A minibinder against a lipocalin-family protein of Polypedilum vanderplanki

A phenylalanine on a β-strand was the lone aromatic residue of the site considered here, on a lipocalin/cytosolic fatty-acid binding domain-containing protein from Polypedilum vanderplanki. Nothing was tested at the bench; all structures and effects on binding came from computation.

The target sequence was: MEKFCNKQYKQISRDEFYDEYLKGLGYNYLIRKIATNLFITSKLSKINDEEFKIETSTLLSSQALTFKIGKEIENFTIEGRKVKSTFTIDDNKLIEKQIEGDKKVTIVRKFHDSELIIDLSVNGITTRLKNILIK

The 93-residue starting binder was: MKPFYEQKFNLEFFASQAEKLVKKIKKIIEKYGADDIDFVKIEKEKKNGGKSTVKVYIRNRKDNSSAFDFLRDLNAIILDYLALSLEEEEKKQ

A model of the two together, with the target as the first chain:
């Protein structure tokens, strides 16, 4: 995982299920229209032996969250949801499990040298976001 | 000490909407107080074409539910204003 730290990946495309995923999160038409026009840049950093930081940004906003692997924490997502997040690592994958009431969201960030593939899942719907290394 | 959570907004609205948004954000900040929020800053700047930039900075070292309730309320009002701005753009020919 460390070899993918401090690199910026910019989202370049989404598959046909992205809007359905946003509906699954509970968003109305106007919010989904805003979201479909905002592309996300992601960066992972290792802070110390126990902590990582995930930074995400769009044209309108940015956020950073510090976390420990395997420890559930309060989180507020870039799309505006208050959730409890637990992060795990499986080889080159950073897996985030989110709980928002009865709703369970899984985010799999699969890091490669020149790209980042993100799979987002809710209610049996999976959408794939493709990102490329820019720095 | 490093913050547990940081968020920044960099928004652009027509000047009257920006002024109303800043007032509403200030009311939200007053609701939650300093015990729930380590740092919040609002900046408003005039831009060309009758628009203003609104920047909001939040940092928090506390992992408490009230800090995230603040973020929820703040984001809800920001999204309302973004939706209003999008509606205005769609009405223009």
């Amino acid at each position: 995982m460390e070899k993918f730290c401090n690199k910026q990946y910019k989202q370049i495309s989404r598959d046909e299920f992205y809007d359905e995923y946003l509906k699954g999160l509970g968003y109305n038409y106007l919010i989904r229209k805003i979201a479909t026009n905002l592309f996300i840049t992601s960066k992972l950093s290792k802070i110390n032996d126990e902590e990582f930081k995930i930074e995400t940004s769009t044209l309108l906003s940015s956020q950073a969250l510090t976390f420990k692997i395997g420890k559930e924490i309060e989180n507020f997502t870039i799309e505006g949801r208050k959730v409890k997040s637990t992060f795990t690592i499986d080889d080159n994958k950073l897996i985030e499990k989110q709980i928002e009431g009865d709703k369970k969201v899984t985010i799999v960030r699969k890091f490669h040298d020149s790209e980042l593939i993100i799979d987002l899942s809710v209610n049996g719907i999976t959408t794939r976001l493709k990102n490329i290394l820019i720095k | 000490m490093k913050p547990f959570y940081e968020q920044k907004f960099n928004l652009e609205f027509f000047a009257s909407q920006a002024e109303k948004l800043v007032k509403k954000i200030k009311k939200i900040i007053e609701k939650y107080g300093a015990d729930d929020i380590d740092f919040v800053k609002i900046e408003k700047e005039k831009k060309n074409g009758g628009k203003s930039t609104v920047k909001v900075y939040i940092r928090n070292r506390k992992d408490n539910s009230s800090a995230f309730d603040f973020l929820r309320d703040l984001n809800a009002i920001i999204l309302d204003y973004l939706a209003l701005s999008l509606e205005e753009e769609e009405k223009k020919q």

That phenylalanine, target Phe76, was met by the binder's first strand and second helix. The strand paired through backbone hydrogen bonds with target Leu60, Ser62, Ala64 and Thr66. The helix ran from target Lys82, past Phe76, to target Leu30, Ile31 and Lys33. Each candidate was made from, and compared with, the best design so far, called the baseline.

The first candidate was Phe68Lys + Leu71Tyr, in the binder's second helix. Phe68 had packed against target Glu74, Asn75, Phe76 and Lys82, and Leu71 against Phe76. Once these replacements were introduced, the predicted interaction weakened sharply, and no reliable pose emerged. A charge and a bulkier ring beside target Phe76 could each have been responsible.

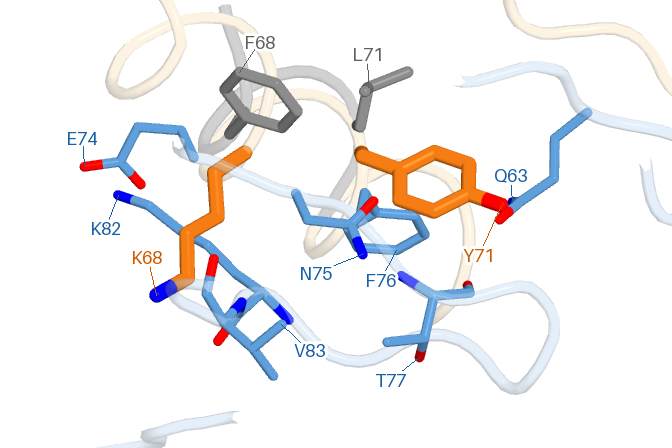
Phe68Lys + Leu71Tyr laid onto the earlier pose near target Phe76 and Lys82, with old side chains gray, new ones orange and target residues blue. Here and below, any dashes link polar atoms that lie close in one sampled model; some don't hold up in repeat predictions, and the text doesn't count them.

Phe4Lys + Tyr5Phe altered the first strand. Phe4 had paired with the backbone of target Thr66, while Tyr5 had packed against and hydrogen-bonded to target Gln63 and Phe76. What the pair produced was tighter predicted binding, and it became the baseline. Lys4 kept the pairing; Phe5 gave up the hydrogen bonds and added packing on target Leu65. A wholly nonpolar ring may have suited that spot, though neither replacement was tested alone.

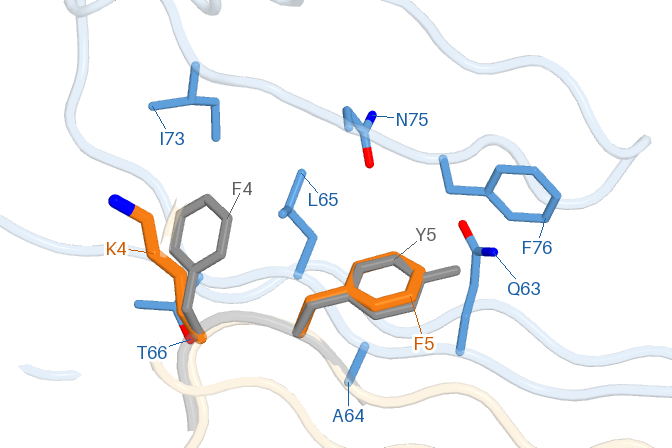
Phe4Lys + Tyr5Phe with target Gln63, Leu65, Thr66 and Phe76.

In Phe5Asn + Glu87Val, the binder exchanged the ring lying on target Gln63, Leu65 and Phe76 and a helix glutamate lying on target Leu30. For this variant, predicted binding deteriorated greatly, and its placement was uncertain. A small amide probably could not cover the same surface, and valine is also a poor helix former.

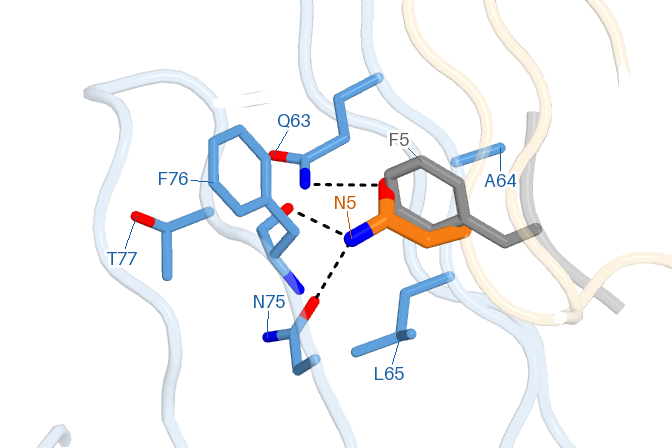
Phe5Asn with target Gln63, Leu65 and Phe76.

Phe68Met + Asn75Gly changed two binder helix residues that both touched target Phe76. As a result, predicted affinity was neither gained nor lost, and the baseline stood. Met68 reached the same target residues as the ring had, while Gly75 only grazed Phe76. Binder Gln7 gained contact with target Phe76, and binder Arg72 with target Lys82. A flexible nonpolar chain apparently could serve at position 68.

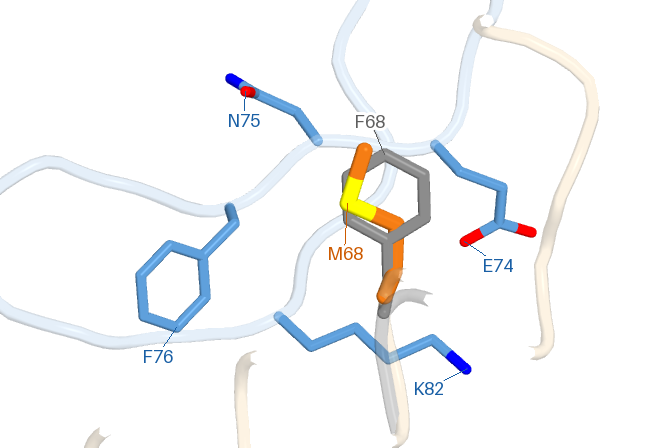
Phe68Met with target Glu74, Asn75, Phe76 and Lys82.

Lys8Arg + Leu71Lys involved the strand residue paired with target Ser62 and the leucine on target Phe76. This variant's binding was predicted to be far weaker than the baseline's, with no dependable pose. Arginine kept the charge and could in principle pair as before, so the likelier cause was a lysine in a nonpolar contact.

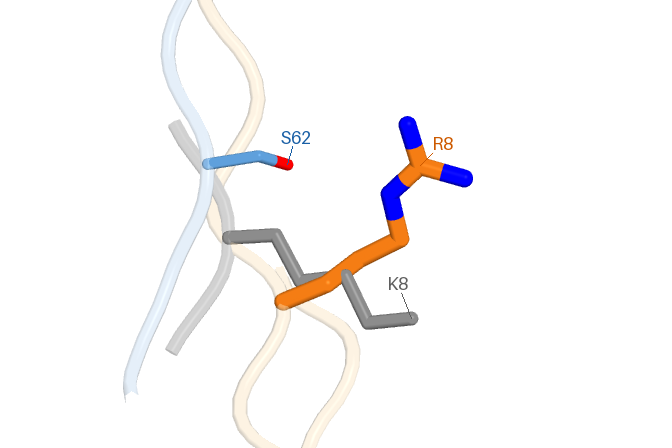
Lys8Arg with target Ser62.

Asn75His stood alone, at a binder helix position resting on target Phe76. Predicted binding after the replacement remained comparable, and it was not retained. Histidine kept that contact and reached target Gly80. With glycine also tolerated, the position seemed undemanding about size.

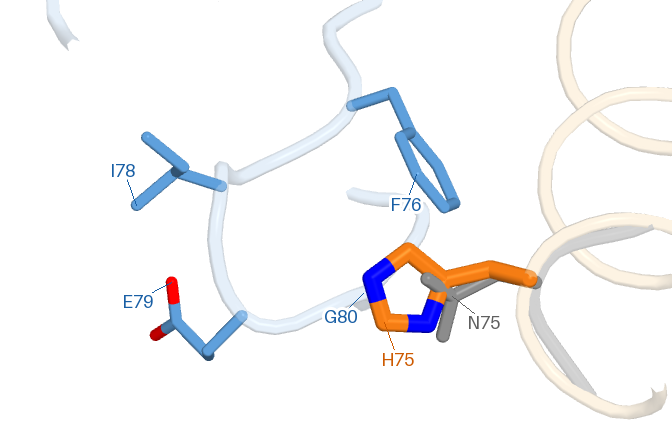
Asn75His with target Phe76, Glu79 and Gly80.

Asp69Pro + Glu90Asp replaced the helix acids that formed salt bridges with target Lys82 and Lys33, respectively. Once both were introduced, the modelled interaction weakened greatly. Asp90 kept its bridge, but Pro69 had no steady target contact. Binder Ser65 lost its hydrogen bonds to target Lys82, and binder Phe5 left target Leu65. Proline, uncharged and disruptive to helices, probably undid the polar cluster around that lysine.

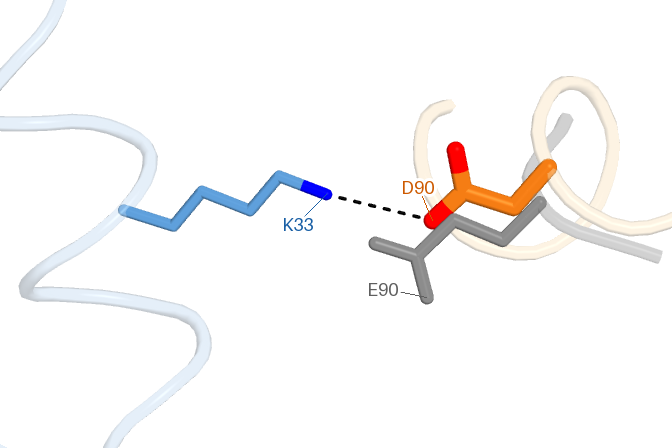
Glu90Asp with target Lys33.

Asp63Ser + Phe68Lys combined a binder loop position, which had grazed target Ile73 and Glu74, with the helix ring on target Phe76 and its neighbours. What they produced was much weaker predicted binding. Ser63 remained marginal. Lys68 touched target Glu74 and Lys82 but no longer Asn75 or Phe76, and binder Ser65 again lost its hydrogen bonds. Lost nonpolar cover and a like charge near target Lys82 were plausible causes.

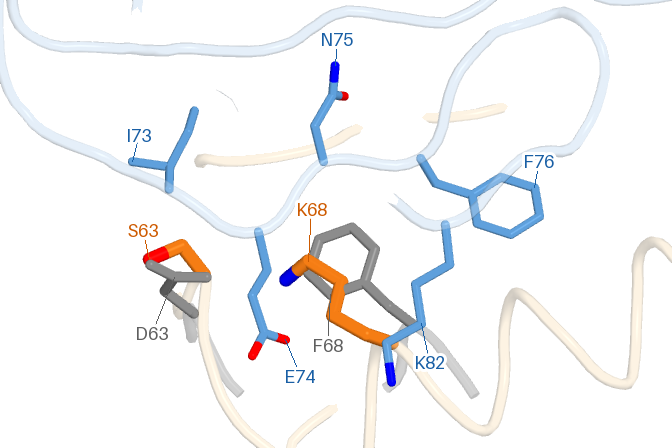
Asp63Ser + Phe68Lys with target Glu74, Phe76 and Lys82.

Gln7Asn + Leu86Tyr shortened a strand residue lying on target Gln63 and enlarged a helix residue lying on target Lys33. For this variant, predicted binding deteriorated markedly. Both new residues kept those partners, so the contacts did not explain the loss.

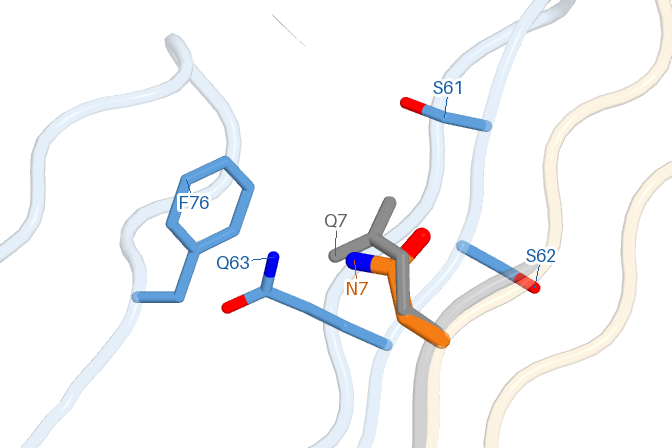
Gln7Asn with target Ser62, Gln63 and Phe76.

Gln7Leu + Glu87Lys took away the amide beside target Gln63 and reversed the charge beside target Leu30. As a result, much predicted affinity was lost, and the binder could not be placed reliably. The new positive charge on a helix end facing target Lys33 may have been unfavorable, but its effect could not be separated from the leucine's.

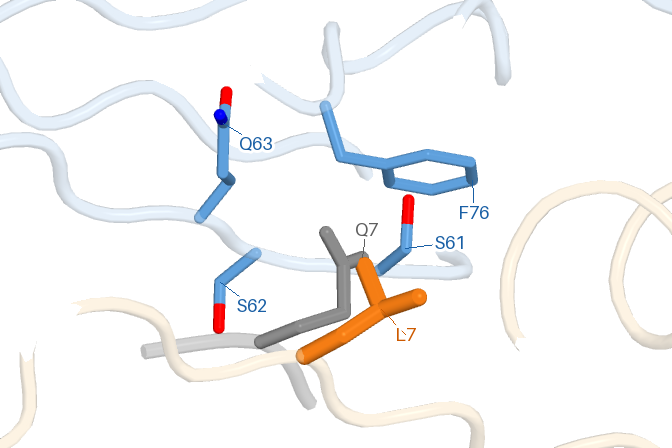
Gln7Leu with target Ser62, Gln63 and Phe76.

Gln7Thr + Asp63Pro changed the strand residue on target Gln63 and the loop residue skirting target Ile73 and Glu74. This variant's predicted binding was on par with that of the baseline, which stayed in place. Thr7 added a hydrogen bond to the backbone of target Ser62, Pro63 packed on target Leu65 and Glu74, and binder Lys4 engaged target Glu51 and Thr66. Binder Asn75 and Leu86 lost their packing, perhaps offsetting these gains.

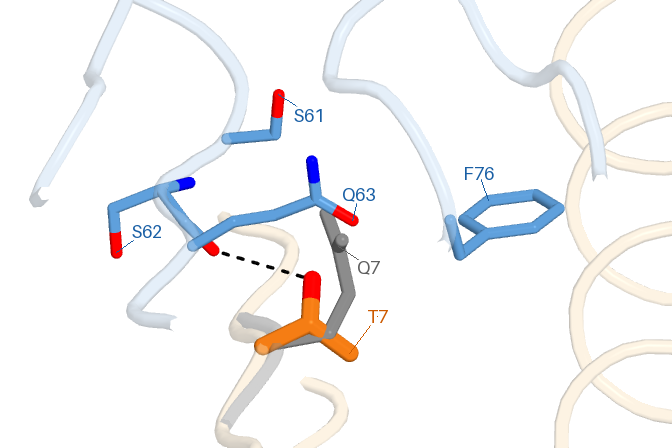
Gln7Thr with target Ser62, Gln63 and Phe76.

Asp63Pro was then tried by itself, removing the aspartate at the fringe of target Glu74. Predicted binding after the replacement improved, making this the baseline. Pro63 scarcely touched that glutamate, but binder Lys4 again formed a salt bridge with target Glu51 and packed on target Thr66. Proline may have stiffened the loop and relieved repulsion between acids. By comparison, Thr7 appeared to have cancelled the benefit in the previous candidate.

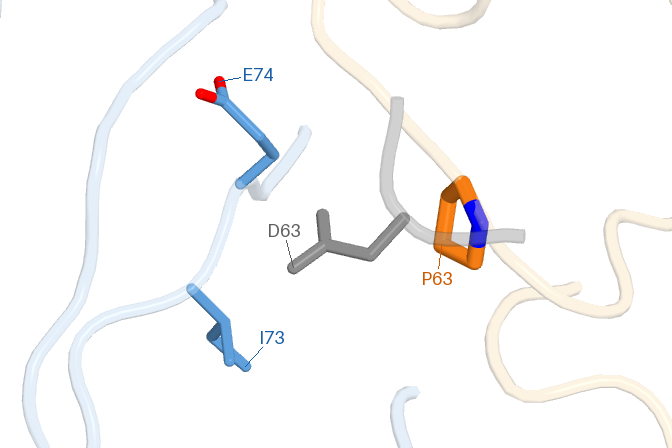
Asp63Pro with target Ile73 and Glu74.

Asp69Gln + Leu71Ile neutralized the helix partner of target Lys82 and reshaped the side chain on target Phe76. Once the pair was introduced, the predicted interaction weakened steeply. Ile71 still packed on Phe76, but Gln69 hardly reached Lys82, and binder Ser65 lost its hydrogen bonds there. The same losses had accompanied Pro69, suggesting that the acid held this cluster together.

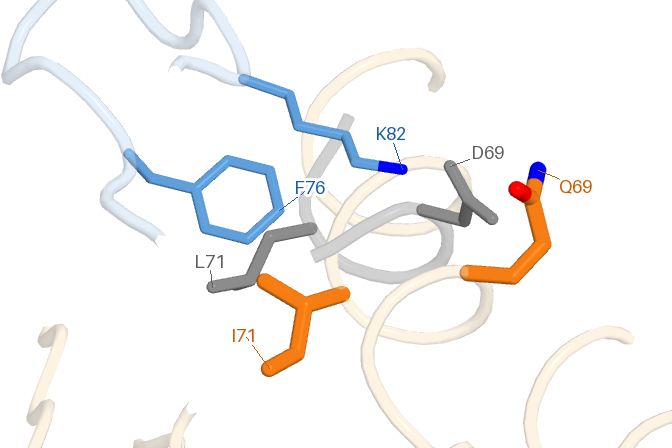
Asp69Gln + Leu71Ile with target Phe76 and Lys82.

Phe9Tyr + Val40Phe added a hydroxyl to the ring on target Ser61 and enlarged a second-strand residue that had no steady target contact. What this produced was tighter predicted binding, and both were carried forward. Tyr9 stayed on Ser61, Phe40 stayed out of the interface, and binder Phe5 and Gln7 stopped packing on target Gln63. The contacts did not account for the gain; better packing within the binder was one possibility.

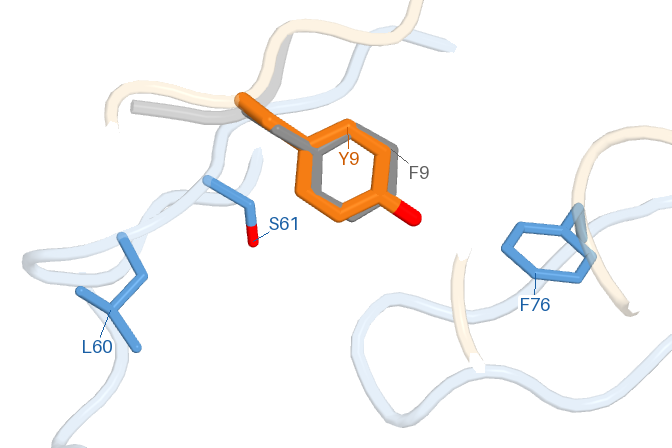
Phe9Tyr with target Leu60, Ser61 and Phe76.

Asn10Ile + Leu71Trp affected the strand residue paired with target Leu60 and the helix leucine on target Phe76. For this variant, predicted binding deteriorated severely, leaving no trustworthy pose. Tryptophan may have been too large for the leucine's space, although Ile10 could also have contributed.

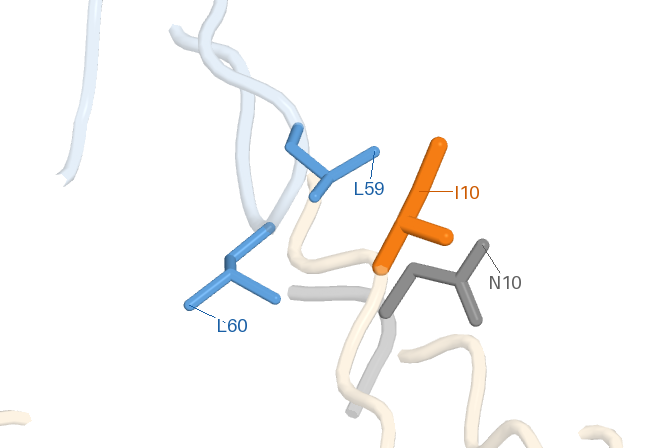
Asn10Ile with target Leu59 and Leu60.

Gln7Tyr replaced a strand glutamine that by then hydrogen-bonded to target Gln63. As a result, affinity was computed to be neither gained nor lost, and glutamine was kept. Tyr7 packed on target Gln63, Phe76 and Ile78 and hydrogen-bonded to the backbone of target Thr77 and Ile78. Binder Glu6 gained a salt bridge with target Lys53, while binder Tyr9 left target Ser61. The wider reach brought no evident net benefit.

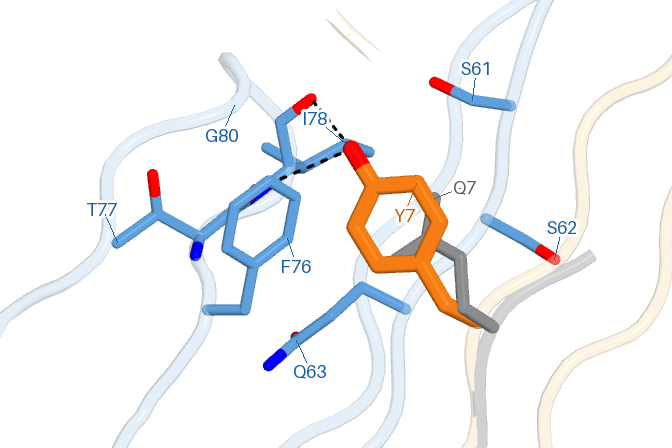
Gln7Tyr with target Gln63, Phe76, Thr77 and Ile78.

Phe5Val + Glu6Trp changed the strand's ring on target Phe76 and the adjacent residue, paired with target Ala64. This variant's binding was predicted to be far weaker than the baseline's, and its pose was unresolved. Valine, like asparagine before it, was probably too short to substitute for the ring, though Trp6 was not tested separately.

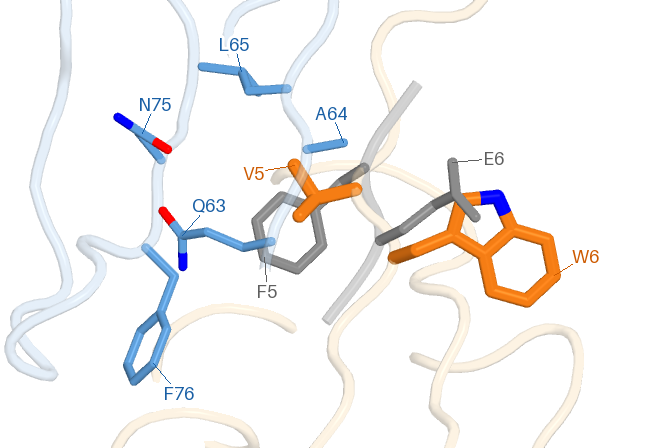
Phe5Val + Glu6Trp laid onto the earlier pose near target Ala64, Leu65 and Phe76.

Gln7Ile + Asn10Ser altered strand residues hydrogen-bonded to target Gln63 and to the backbone of target Leu60, respectively. Predicted binding after these replacements deteriorated greatly. Ile7 traded its hydrogen bond for packing on target Gln63 and Phe76, Ser10 kept the pairing, and binder Phe5 regained target Gln63 and Leu65. Position 7 may have preferred a polar group, but Asn7 had not ensured a good outcome, and the cause remained unclear.

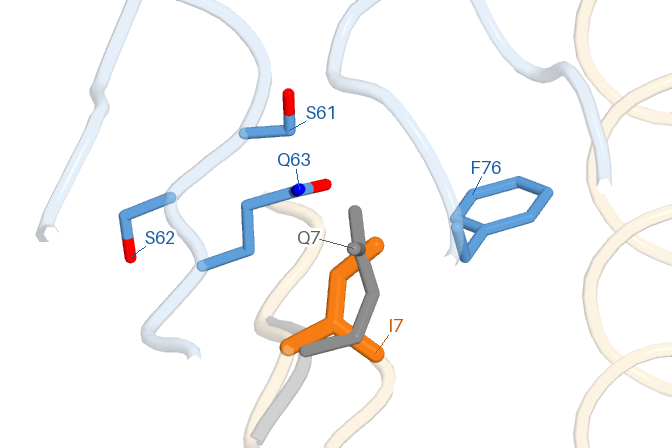
Gln7Ile with target Ser62, Gln63 and Phe76.

Asn64Thr changed a binder loop residue that only brushed target Glu74. Once it was introduced, the predicted interaction weakened greatly. Thr64 made no steady target contact, and neighbouring Pro63 lost the packing on target Glu74 that it had in this baseline. Asparagine adopts backbone conformations that β-branched threonine resists, so the loop's shape may have suffered.

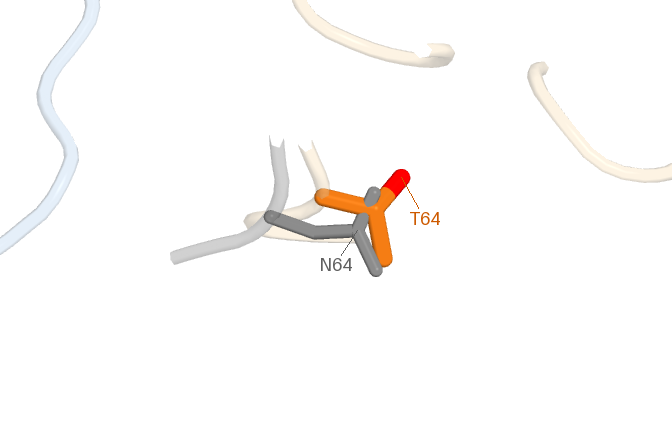
Asn64Thr, with no target residue close enough to be drawn.

The best design overall carried Phe4Lys + Tyr5Phe + Phe9Tyr + Val40Phe + Asp63Pro. It had a confidently modelled interface and was predicted to bind far better than the starting design.

Its sequence was: MKPKFEQKYNLEFFASQAEKLVKKIKKIIEKYGADDIDFFKIEKEKKNGGKSTVKVYIRNRKPNSSAFDFLRDLNAIILDYLALSLEEEEKKQ

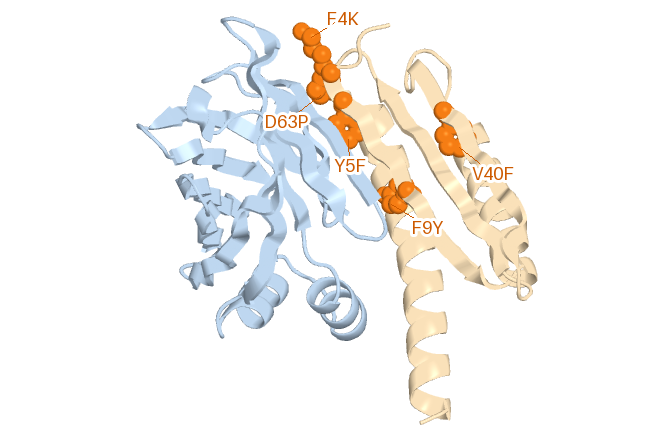
The final complex, with the target pale blue, the binder pale orange and side chains that differ from the start as orange spheres.

The predictions favored a binder strand paired with the target backbone through positions 4, 6, 8 and 10, and nonpolar cover for target Phe76. That cover came from an aromatic ring at binder position 5, phenylalanine or methionine at 68, and leucine at 71. Small residues at 5, lysine at 68 and every alternative tried at 71 accompanied large predicted losses, though always alongside another replacement. Binder position 75 was permissive, and glutamine or tyrosine served at 7.

Around this centre, the predictions favored complementary charges: binder Asp69, supported by Ser65, at target Lys82, binder Lys4 near target Glu51, and an acid at binder position 90 facing target Lys33. Binder Leu11, Leu79, Leu82 and Ala83 supplied nonpolar packing on target Leu60, Ile31, Ile34 and Leu30, but were never varied. Tyr9 and Phe40 were favored as a pair, as was the binder loop with proline at 63 and asparagine at 64. The models argued against removing the acid at 69 or 87, placing threonine at 64, or assuming that additional contacts meant tighter binding.